The target is the HTH-type transcriptional regulator CdhR, or a domain of it.

Target sequence (residues cited without a prefix): MSPAADEDRLRDLAALRKVRDRIDRDYAQPLDVEALAAGVHMSAGHLSRQFKLVYGEPPYSYLMTRRIERAMALLRRGDVSVTEACFAVGFQSLGTFSTRFSELVGVSPSRYRADPGLGPGVPSWIEKQATRPIRNREAPTEPPA

Starting antibody Fv (heavy chain H: and light chain L:, each numbered sequentially): VH: EVQLQQSGPELVQPGASVKISCKTSGYNFTDYAMHWVKQSHGKSLEWIGGIWPSPDKISYKQSFKDKATLTVDKSSSTAYMELNSLTSEDSAVYYCATRSLLYWGQGTLVTVSA VL: DILLTQSPAILSVSPGERVSFSCRASQSVDIDLHWFQQRINGSPRLLIEYASKSLSGIPSRFSGSGSGTDFTLTINSVESEDIADYYCQQGSNLPLTFGSGTKLEIK

This is the structural model for those sequences.
């Protein structure tokens, strides 16, 4: 790469790190991808593609994973309700929160609150769930029972 | 020990406003939501709304959205509910409750004379 | 809004009897259903959270069961101090809602 292209790539990587750090700090606040991209001199589309290449998921998906991880920690405390966890991590709707939580964690927020042992610890990112047992490399050599 | 102390009873005329206080102690006020609940005489409990201190969210039951205003004063660990444009239908006992509705205030009787 | 229907409106029993309170939700609330006791002139008191989980300090004669839409609170041997109104409450959806209540009377 030319010296100018190297310098541009380094600026992009620094910009992506700033966006990640902003999401990690402010996960409970609404995400505005256009505003985040403008703040680092990128289009929203460019930010999303580059963020996915570097961090493995687009910014919105990264935000949802952070929110659900924090919600699990809150619910494990045993002294906060599902509504408290939901709003504390930045969801605006209990219905959306419950759906996303169940998709990522495998149990409802209320069941997890009542018995945290029912869910996995911290779920892996949603892409890992998409690569579940239908992959040829991981497919069992034996038929399902 | 967690305590929620509400302001005393109110006797008011139709069209007036009232502001009920709920002073808290014995827990970290900003860690938990404060809920407000109405109970008309001889009737069930009705959730008015809640104020979640992180990230400063307020949610109202739709029927109370233009009736009630929820606020907090973090420096005094006190929650407030203001009821405006009072009618006889607003006569009730009003409760504050926190920590997943585990701790309740003693209730504040509001009587709107017709 | 999720409607919680409690039945019966009044239960009248003798001391020592087993009594059950019914709560039915208009749509599934999973296990996000909670039970409260309210004695005359008192504030509501949380007895059971998440359908079946008793709070600290609640007498062991109180138990809860159910999931989805049908829930039951049971007192396995009623005592005179149990005279109160009993409410179910769901936390699955906003607005939070309460049932209409069941009054427990002792004969």
């Amino acid at each position: 790469m030319s010296p100018a292209a190297d310098e541009d790539r380094l600026r992009d990587l620094a910009a992506l790190r700033k966006v990640r750090d902003r999401i990690d700090r402010d996960y409970a606040q609404p995400l505005d991808v256009e505003a985040l991209a403008a703040g680092v001199h990128m289009s929203a589309g460019h930010l999303s593609r580059q963020f996915k290449l570097v961090y493995g998921e687009p910014p919105y998906s990264y935000l949802m994973t952070r929110r659900i991880e924090r919600a699990m920690a809150l619910l494990r405390r045993g002294d906060v309700s599902v509504t408290e966890a939901c709003f504390a991590v930045g969801f605006q709707s209990l219905g959306t929160f419950s759906t996303r939580f169940s998709e990522l964690v495998g149990v409802s927020p209320s069941r997890y609150r009542a018995d945290p042992g029912l869910g996995p610890g911290v779920p892996s990112w949603i892409e890992k769930q998409a690569t579940r047992p239908i992959r040829n490399r991981e497919a069992p050599t034996e038929p399902p029972a | 020990e967690v305590q929620l102390q509400q302001s005393g009873p109110e006797l008011v005329q139709p069209g007036a406003s009232v502001k009920i206080s709920c002073k808290t102690s014995g827990y970290n006020f900003t860690d938990y939501a404060m809920h407000w609940v109405k109970q008309s005489h001889g009737k069930s409990l009705e959730w008015i709304g809640g104020i979640w201190p992180s990230p400063d969210k307020i949610s109202y039951k739709q029927s109370f959205k233009d009736k009630a205003t929820l606020t907090v004063d973090k420096s005094s660990s006190t929650a407030y509910m203001e009821l405006n444009s009072l009618t006889s239908e607003d006569s009730a006992v009003y409760y504050c409750a926190t920590r997943s509705l585990l701790y309740w205030g003693q209730g504040t009787l509001v009587t709107v004379s017709a | 809004d999720i409607l919680l229907t409690q039945s019966p409106a009044i239960l009248s029993v003798s001391p020592g009897e087993r009594v059950s309170f019914s709560c039915r939700a208009s749509q599934s609330v999973d296990i996000d259903l909670h039970w409260f006791q309210q004695r005359i002139n008192g504030s509501p008191r949380l007895l059971i959270e998440y359908a079946s989980k008793s709070l600290s300090g609640i007498p062991s004669r109180f138990s809860g069961s159910g999931s989805g839409t049908d829930f039951t609170l049971t007192i396995n041997s009623v005592e005179s101090e149990d005279i109160a109104d009993y409410y179910c409450q769901q936390g699955s959806n906003l607005p939070l809602t309460f049932g209409s209540g069941t009054k427990l009377e002792i004969k």

Every structure and every effect on binding described here was computed, not measured.

The first mutant combined H:Y32N, L:I31Q and L:E49Q. H:Tyr32 in CDR-H1 had hydrogen-bonded to Arg77 and Asp79 and rested against Val80, L:Ile31 in CDR-L1 had packed against Ser110 and Arg111, and the framework residue L:Glu49 had formed a salt bridge with Arg113. The combination was predicted to impair binding severely, and no reliable complex emerged. Giving up an aromatic ring, a hydrophobic contact and a charge pair together was probably too much, though their separate costs are unknown.

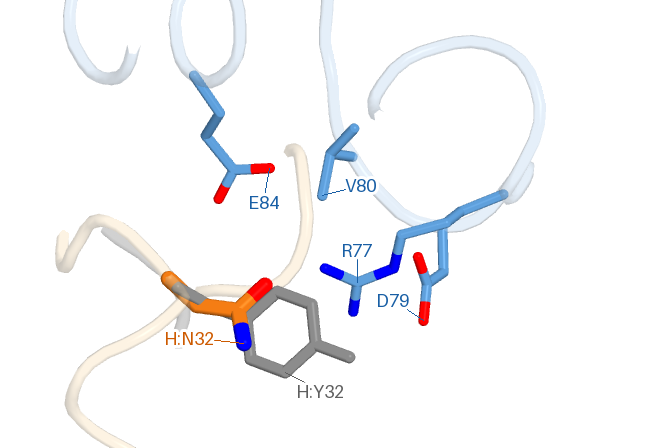
H:Y32N overlaid on the earlier pose near Arg77, Asp79, Val80 and Glu84, with the old side chain gray, the new one orange and target residues blue. The close-ups each come from a single predicted structure, whose polar contacts are dashed; only those that persist from model to model count as bonds in the text.

L:I31V and L:Y50T came next, trimming the isoleucine beside Ser110 and Arg111 and replacing a CDR-L2 tyrosine that lay across Val82, Ser110, Arg113 and Ala114. Predicted affinity fell steeply from the starting level, and the antibody could not be placed with confidence. Threonine cannot span the helical surface that a tyrosine ring covers, which makes it the likelier cause.

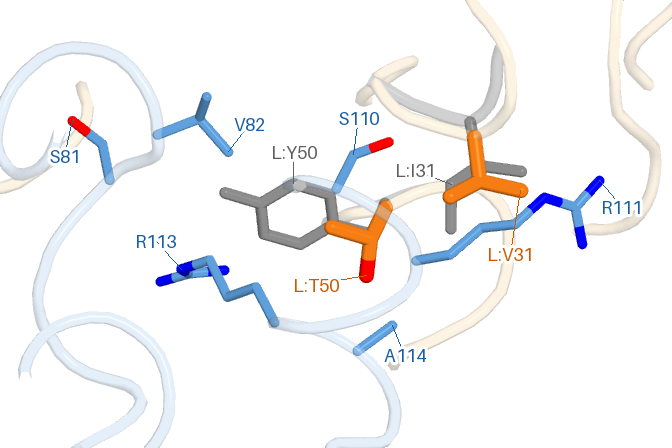
L:Y50T and L:I31V with Val82, Ser110, Arg111, Arg113 and Ala114.

L:Y50D exchanged the same ring for a carboxylate, alongside L:S92Y at a CDR-L3 serine that only grazed Leu94. The calculation strongly disfavored this pair, again without a dependable pose. An acid near Arg113 might seem attractive, but aspartate offers little to the nonpolar Val82 and Ala114. The added bulk in CDR-L3 may also have contributed.

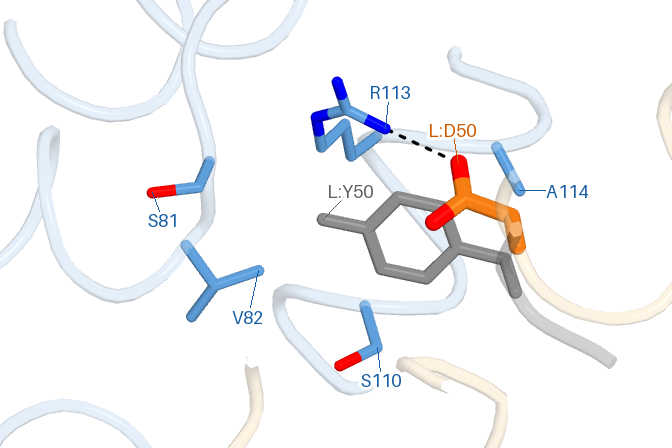
L:Y50D with Ser81, Val82, Ser110, Arg113 and Ala114.

The single substitution H:K57I replaced a CDR-H2 lysine that leaned on Phe87 and hydrogen-bonded to Gln92. It was predicted to improve binding, and the mutant became the best design so far. Isoleucine kept the Phe87 contact and gave up the hydrogen bond. A branched hydrocarbon probably suits this aromatic neighbor better than a flexible, charged side chain that is costly to remove from water.

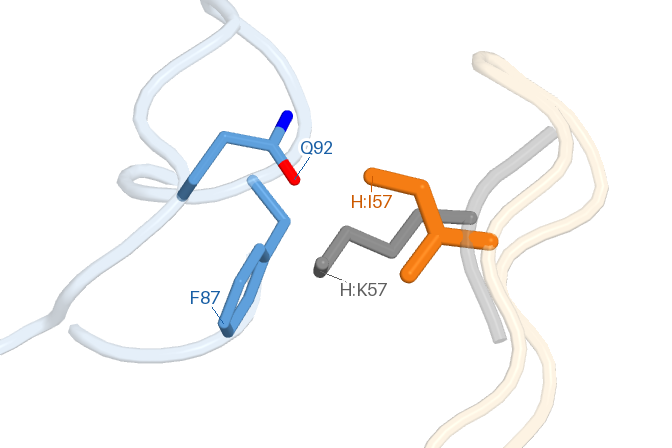
H:K57I with Phe87 and Gln92.

On that background, H:S100N enlarged a CDR-H3 serine that sat against Ser81, hydrogen-bonded to its backbone, and used its own backbone to bond to Glu84. The mutant underperformed in silico. Asparagine still touched Ser81, but the hydrogen bonds were gone. Neighboring heavy-chain residues gained contacts with Glu84, while H:Pro55 left Ala88. The site may be too tight for the larger amide.

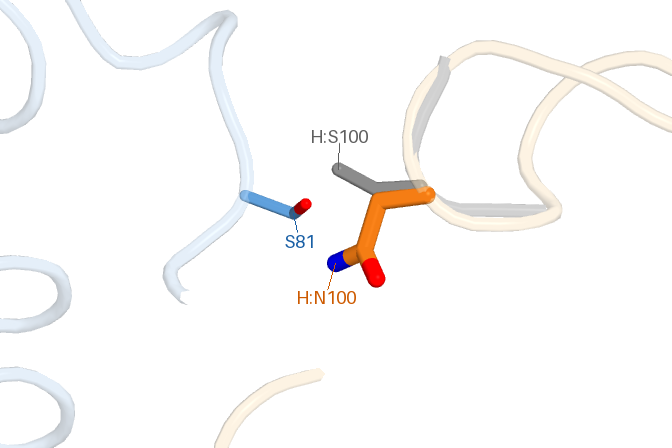
H:S100N beside Ser81, with the earlier binder overlaid on the new pose.

L:D30N removed the charge from a CDR-L1 aspartate that hydrogen-bonded to Ser108 and formed a salt bridge with Arg111. Predicted affinity dropped. Asparagine preserved the Ser108 bond but no longer engaged Arg111, and nearby L:Asp32 traded its hydrogen bond to Ser110 for simple packing. Because the two side chains are almost the same shape, the negative charge was probably what mattered.

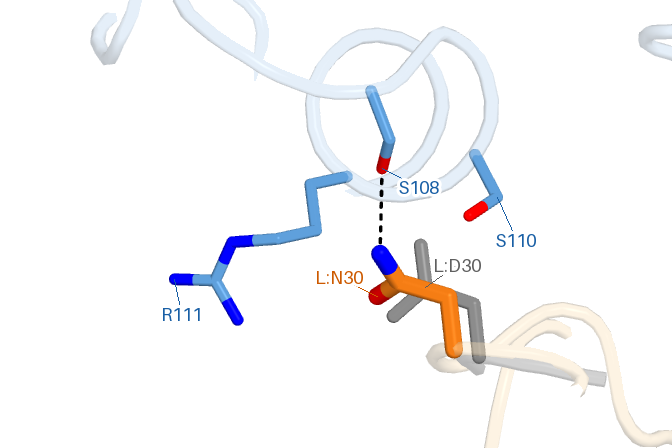
L:D30N with Ser108, Ser110 and Arg111.

H:A33S, H:P55L and L:Y50D were then tried together. H:Ala33 had only brushed Glu84, H:Pro55 had rested on Phe87 and Ala88, and L:Tyr50 had packed against Val82, Ser110 and Arg113 while bonding to the Val82 backbone. The set was predicted to be highly damaging and gave no trustworthy pose. Every mutant lacking L:Tyr50 had now ended this way, which implicates the ring, although it was never replaced alone.

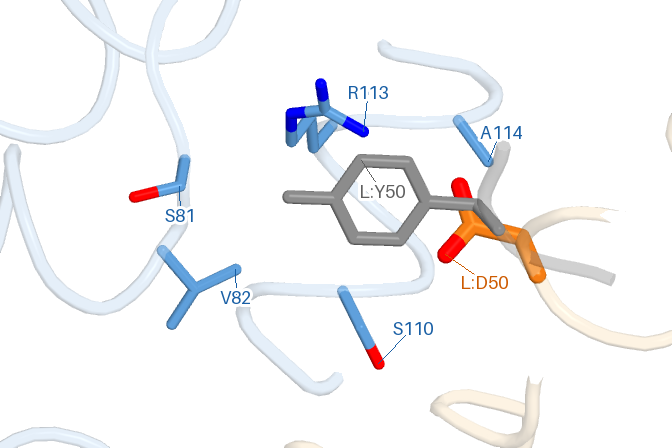
L:Y50D shown with Ser81, Val82, Ser110, Arg113 and Ala114.

Another mutant paired H:A33K, at the alanine skimming Glu84, with L:N93V, at a CDR-L3 asparagine in marginal contact with Leu94. It fell far short of the best design so far in silico. The lysine did form a salt bridge with Glu84, and the valine grazed Thr83 and Leu94, but the antibody adopted a different pose. A long, charged side chain may not fit the original arrangement, so the new ion pair may have come at the expense of the wider fit.

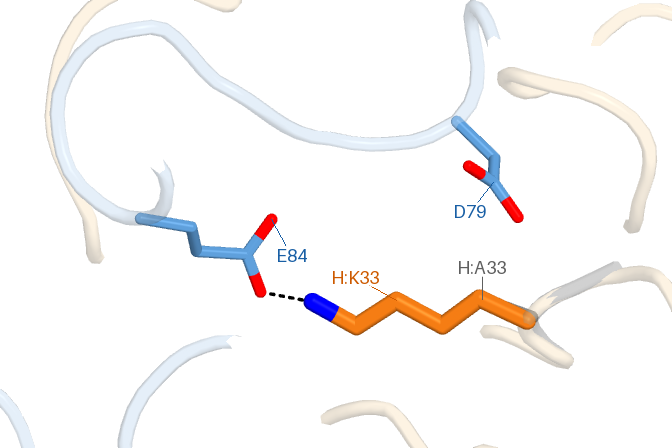
H:A33K near Asp79 and Glu84, with the earlier binder overlaid on the new pose.

H:P55T, L:I31V and L:S92N altered the proline on Phe87 and Ala88, the isoleucine on Ser110 and Arg111, and the serine at the edge of Leu94. The calculation favored this mutant, and all three substitutions were carried forward with H:K57I. Threonine packed on Ala88, while valine and asparagine kept their predecessors' contacts. H:Trp52 gained contact with Glu84, but hydrogen bonds from H:Tyr32 to Arg77 and from L:Asp32 to Ser110 disappeared. These shifts do not clearly explain the gain. The acceptance of L:Val31 here does point to L:Y50T as the earlier problem.

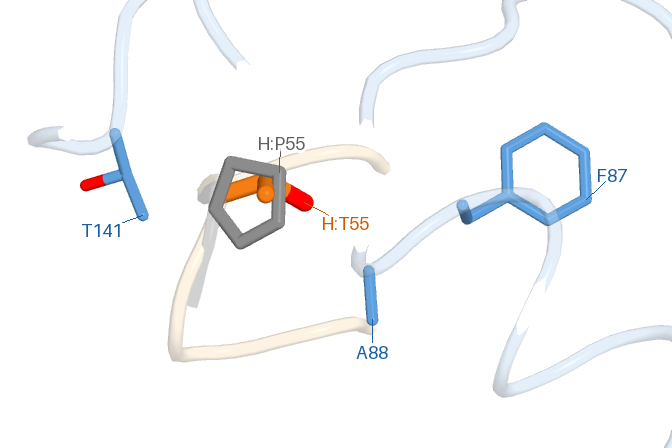
H:P55T with Phe87 and Ala88.

The next mutant carried H:I57V, L:K53A and L:G91A. H:Ile57 had packed on Phe87, L:Lys53 in CDR-L2 had sat close to the like charge of Arg113, and L:Gly91 in CDR-L3 had made a backbone hydrogen bond to Thr83. Predicted affinity fell sharply. Valine still reached Phe87 and L:Ala53 had no lasting target contact, but L:Ala91 lost the Thr83 bond. The pose shifted, separating H:Trp52 from Thr83, H:Ser100 from Ser81 and L:Tyr50 from Ala114. A methyl group in place of glycine may have crowded Thr83, outweighing any relief of charge repulsion.

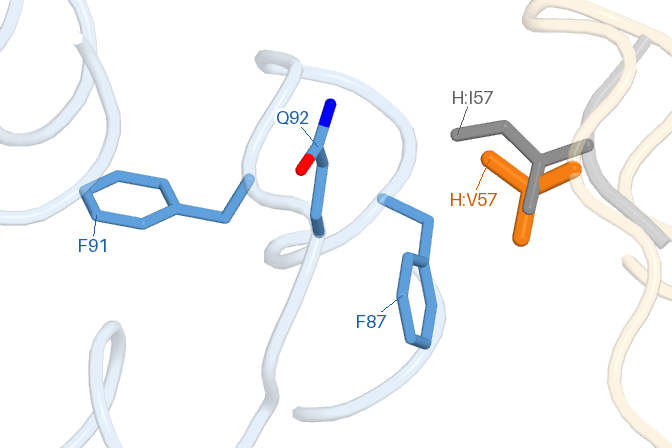
H:I57V with Phe87, Phe91 and Gln92.

H:P53Y, L:V31W and L:L94V changed a CDR-H2 proline with no stable target contact, the valine on Ser110 and Arg111, and a CDR-L3 leucine on Phe87. Together they were predicted to impair binding greatly. H:Tyr53 found no partner, and L:Val94 only brushed Thr83, Phe87 and the target's Leu94. Tryptophan kept the valine's contacts and added a backbone hydrogen bond to Ser110, but neighboring L:Asp30 lost its salt bridge with Arg111 and bonded to Ser110. The indole may have displaced that charge pair, with looser packing on Phe87 adding to the cost.

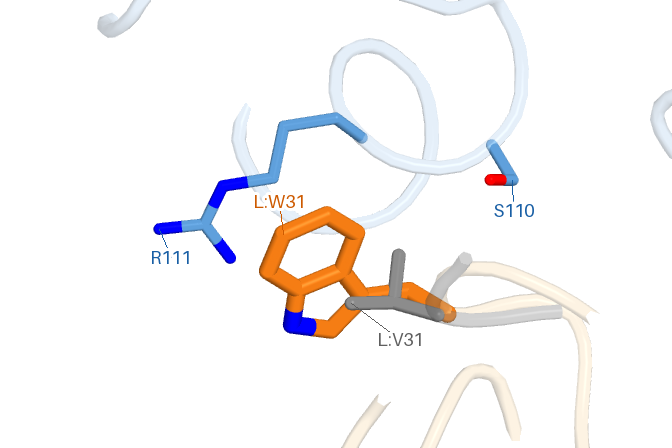
L:V31W with Ser110 and Arg111.

Two CDR-H2 substitutions followed: H:W52F, at a tryptophan lying on Thr83, Glu84 and Phe87, and H:S54G, at a serine with no consistent target contact. The pair was predicted to be advantageous and became part of the best design so far. Phenylalanine packed on Glu84, Phe87 and Ala88, while glycine stayed clear of the target. H:Ala33 gained a backbone hydrogen bond to Glu84, and H:Ile57 now reached Gly90 and Gln92. A smaller ring, a more pliable turn, or both may have let the loop settle more closely against the helix.

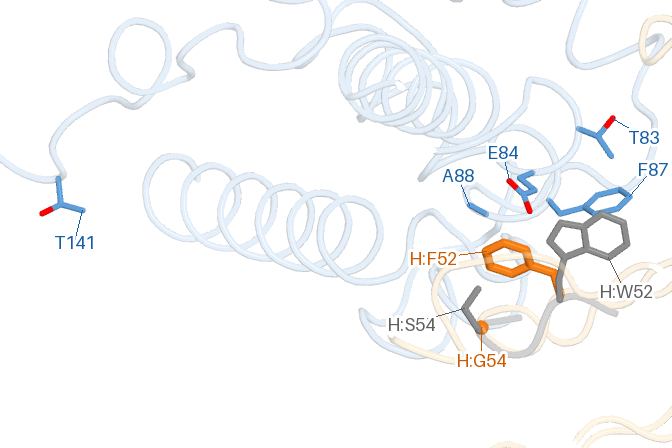
H:W52F and H:S54G with Thr83, Glu84, Phe87 and Ala88.

H:A33L, H:S100G and L:N93S were tested next. The alanine had packed on Glu84 and bonded to it through its backbone, the serine had hydrogen-bonded to Ser81 and Glu84, and the asparagine had grazed Leu94. The mutant was predicted to be tolerated, with no clear gain, and was not kept. Leucine added packing on Thr83 and Phe87, glycine retained only the backbone bond to Glu84, and L:Ser93 remained peripheral. H:Tyr32 recovered its bond to Arg77. The gains may have offset the missing hydroxyl.

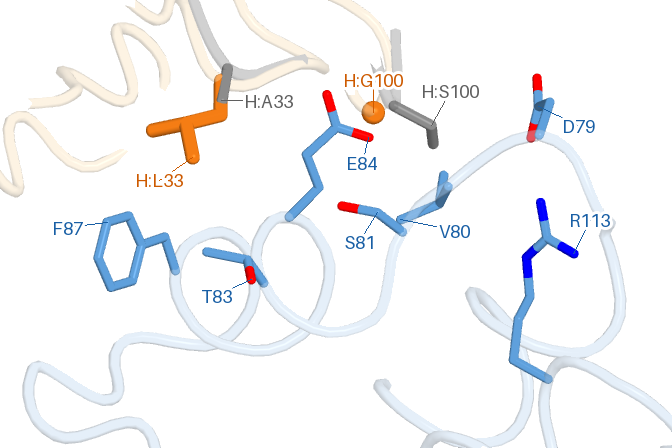
H:S100G and H:A33L with Ser81, Thr83, Glu84 and Phe87.

H:D31M replaced a CDR-H1 aspartate at the fringe of Val80, while H:I57T replaced the isoleucine covering Phe87, Gly90 and Gln92. This mutant was disfavored by the calculation. Methionine made only glancing contact with Arg77 and Val80, and threonine touched Phe87 alone. A shorter, more polar side chain probably covers this patch less well, consistent with the earlier benefit of isoleucine, though the methionine could share the blame.

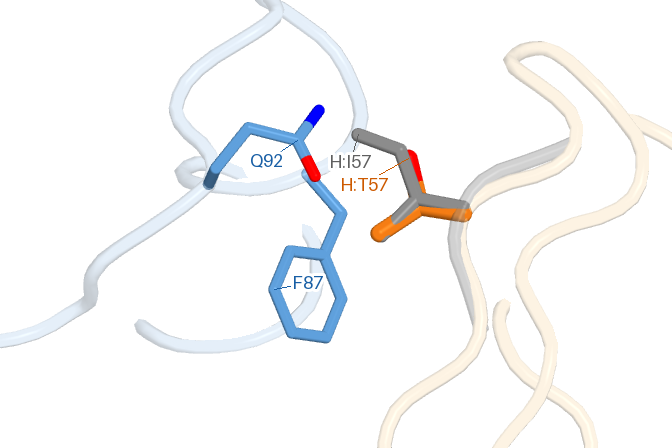
H:I57T near Phe87 and Gln92, with the earlier binder overlaid on the new pose.

H:Y32Q and H:F52Y changed two aromatic residues: the tyrosine that bonded to Asp79 and packed on Val80, and the phenylalanine on Glu84, Phe87 and Ala88. Predicted affinity declined. Glutamine only skimmed Asp79, Val80 and Glu84, and H:Tyr52 kept Phe87 and Ala88 but left Glu84. H:Ala33 also lost its bond to Glu84, and L:Leu94 its contact with Phe87. Either the missing ring in CDR-H1 or the extra hydroxyl in CDR-H2 could have loosened the fit.

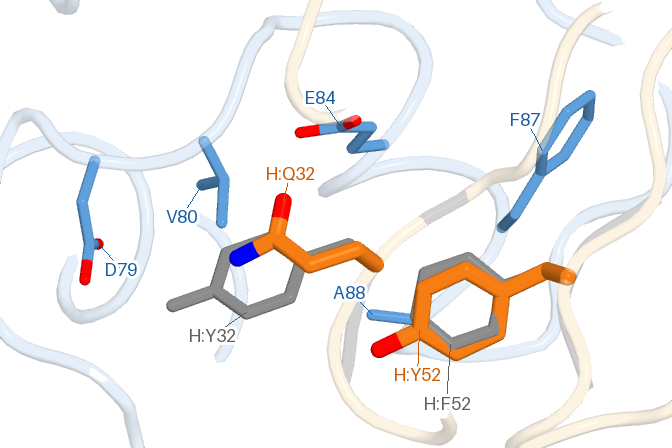
H:Y32Q and H:F52Y near Asp79, Val80, Glu84, Phe87 and Ala88, with the earlier binder overlaid on the new pose.

H:S100G was also combined with L:D32N and L:L96E. Besides the serine bonded to Ser81 and Glu84, this altered a CDR-L1 aspartate resting on Ser110 and a CDR-L3 leucine just within reach of Thr83. Predicted affinity was essentially unchanged, and the mutant was set aside. Glycine again kept the backbone bond to Glu84, asparagine stayed on Ser110, glutamate hydrogen-bonded to Thr83, and H:Tyr32 regained Arg77. Both glycine mutants preserved the Glu84 bond that H:Asn100 had lost, suggesting that small size matters more here than the hydroxyl.

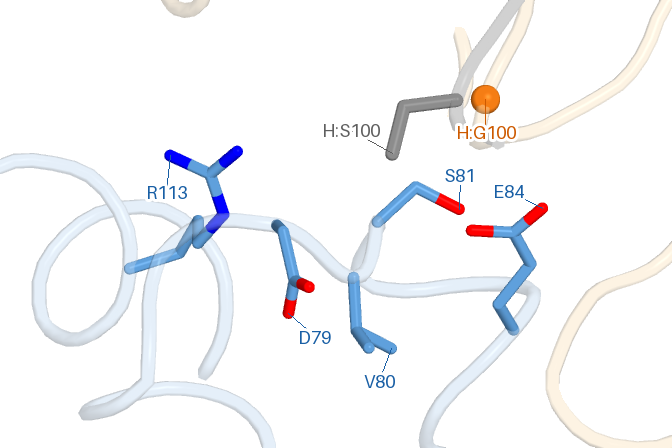
H:S100G with Asp79, Val80, Ser81 and Glu84.

The best design overall carried H:W52F, H:S54G, H:P55T, H:K57I, L:I31V and L:S92N. It was predicted to bind far better than the starting antibody, with a confidently modelled interface in which H:Thr55 also hydrogen-bonded to the Phe87 backbone.

Final sequence: VH: EVQLQQSGPELVQPGASVKISCKTSGYNFTDYAMHWVKQSHGKSLEWIGGIFPGTDIISYKQSFKDKATLTVDKSSSTAYMELNSLTSEDSAVYYCATRSLLYWGQGTLVTVSA VL: DILLTQSPAILSVSPGERVSFSCRASQSVDVDLHWFQQRINGSPRLLIEYASKSLSGIPSRFSGSGSGTDFTLTINSVESEDIADYYCQQGNNLPLTFGSGTKLEIK

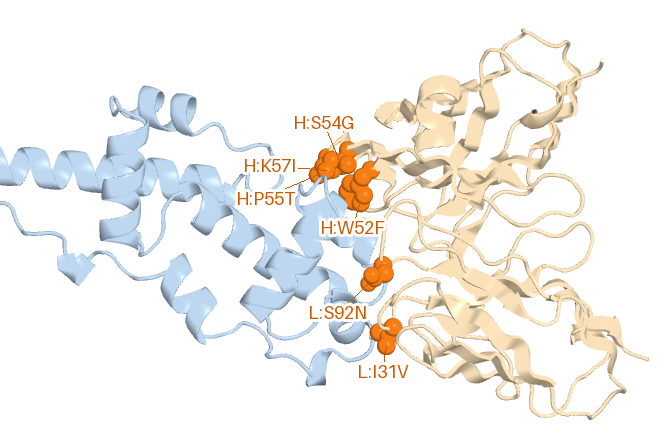
The final complex, with the target pale blue, the binder pale orange and side chains that differ from the start as orange spheres.

Against this target, the predictions favored largely hydrophobic cover around Phe87 and Ala88, supplied by H:Phe52, H:Ile57 and L:Leu94, with H:Thr55 at the edge. The Asp79–Glu84 stretch was matched by H:Tyr32, a salt bridge from H:Arg99 to Asp79, and backbone bonds to Glu84, including those of H:Ala33 and a small residue at H:100. On the Ser108–Ala114 side, the favored arrangement was an aromatic L:Tyr50, a compact aliphatic residue at L:31, and acids at L:30 and L:49 facing Arg111 and Arg113.

The predictions argued against neutralizing L:Asp30 or enlarging H:Ser100 to asparagine. On evidence from combined substitutions only, they also disfavored removing either tyrosine ring, shortening H:Ile57 or L:Leu94, enlarging L:Gly91, and placing lysine at H:33 or tryptophan at L:31. A new hydrogen bond or salt bridge did not rescue predicted binding when the pose or an existing charge pair was lost with it.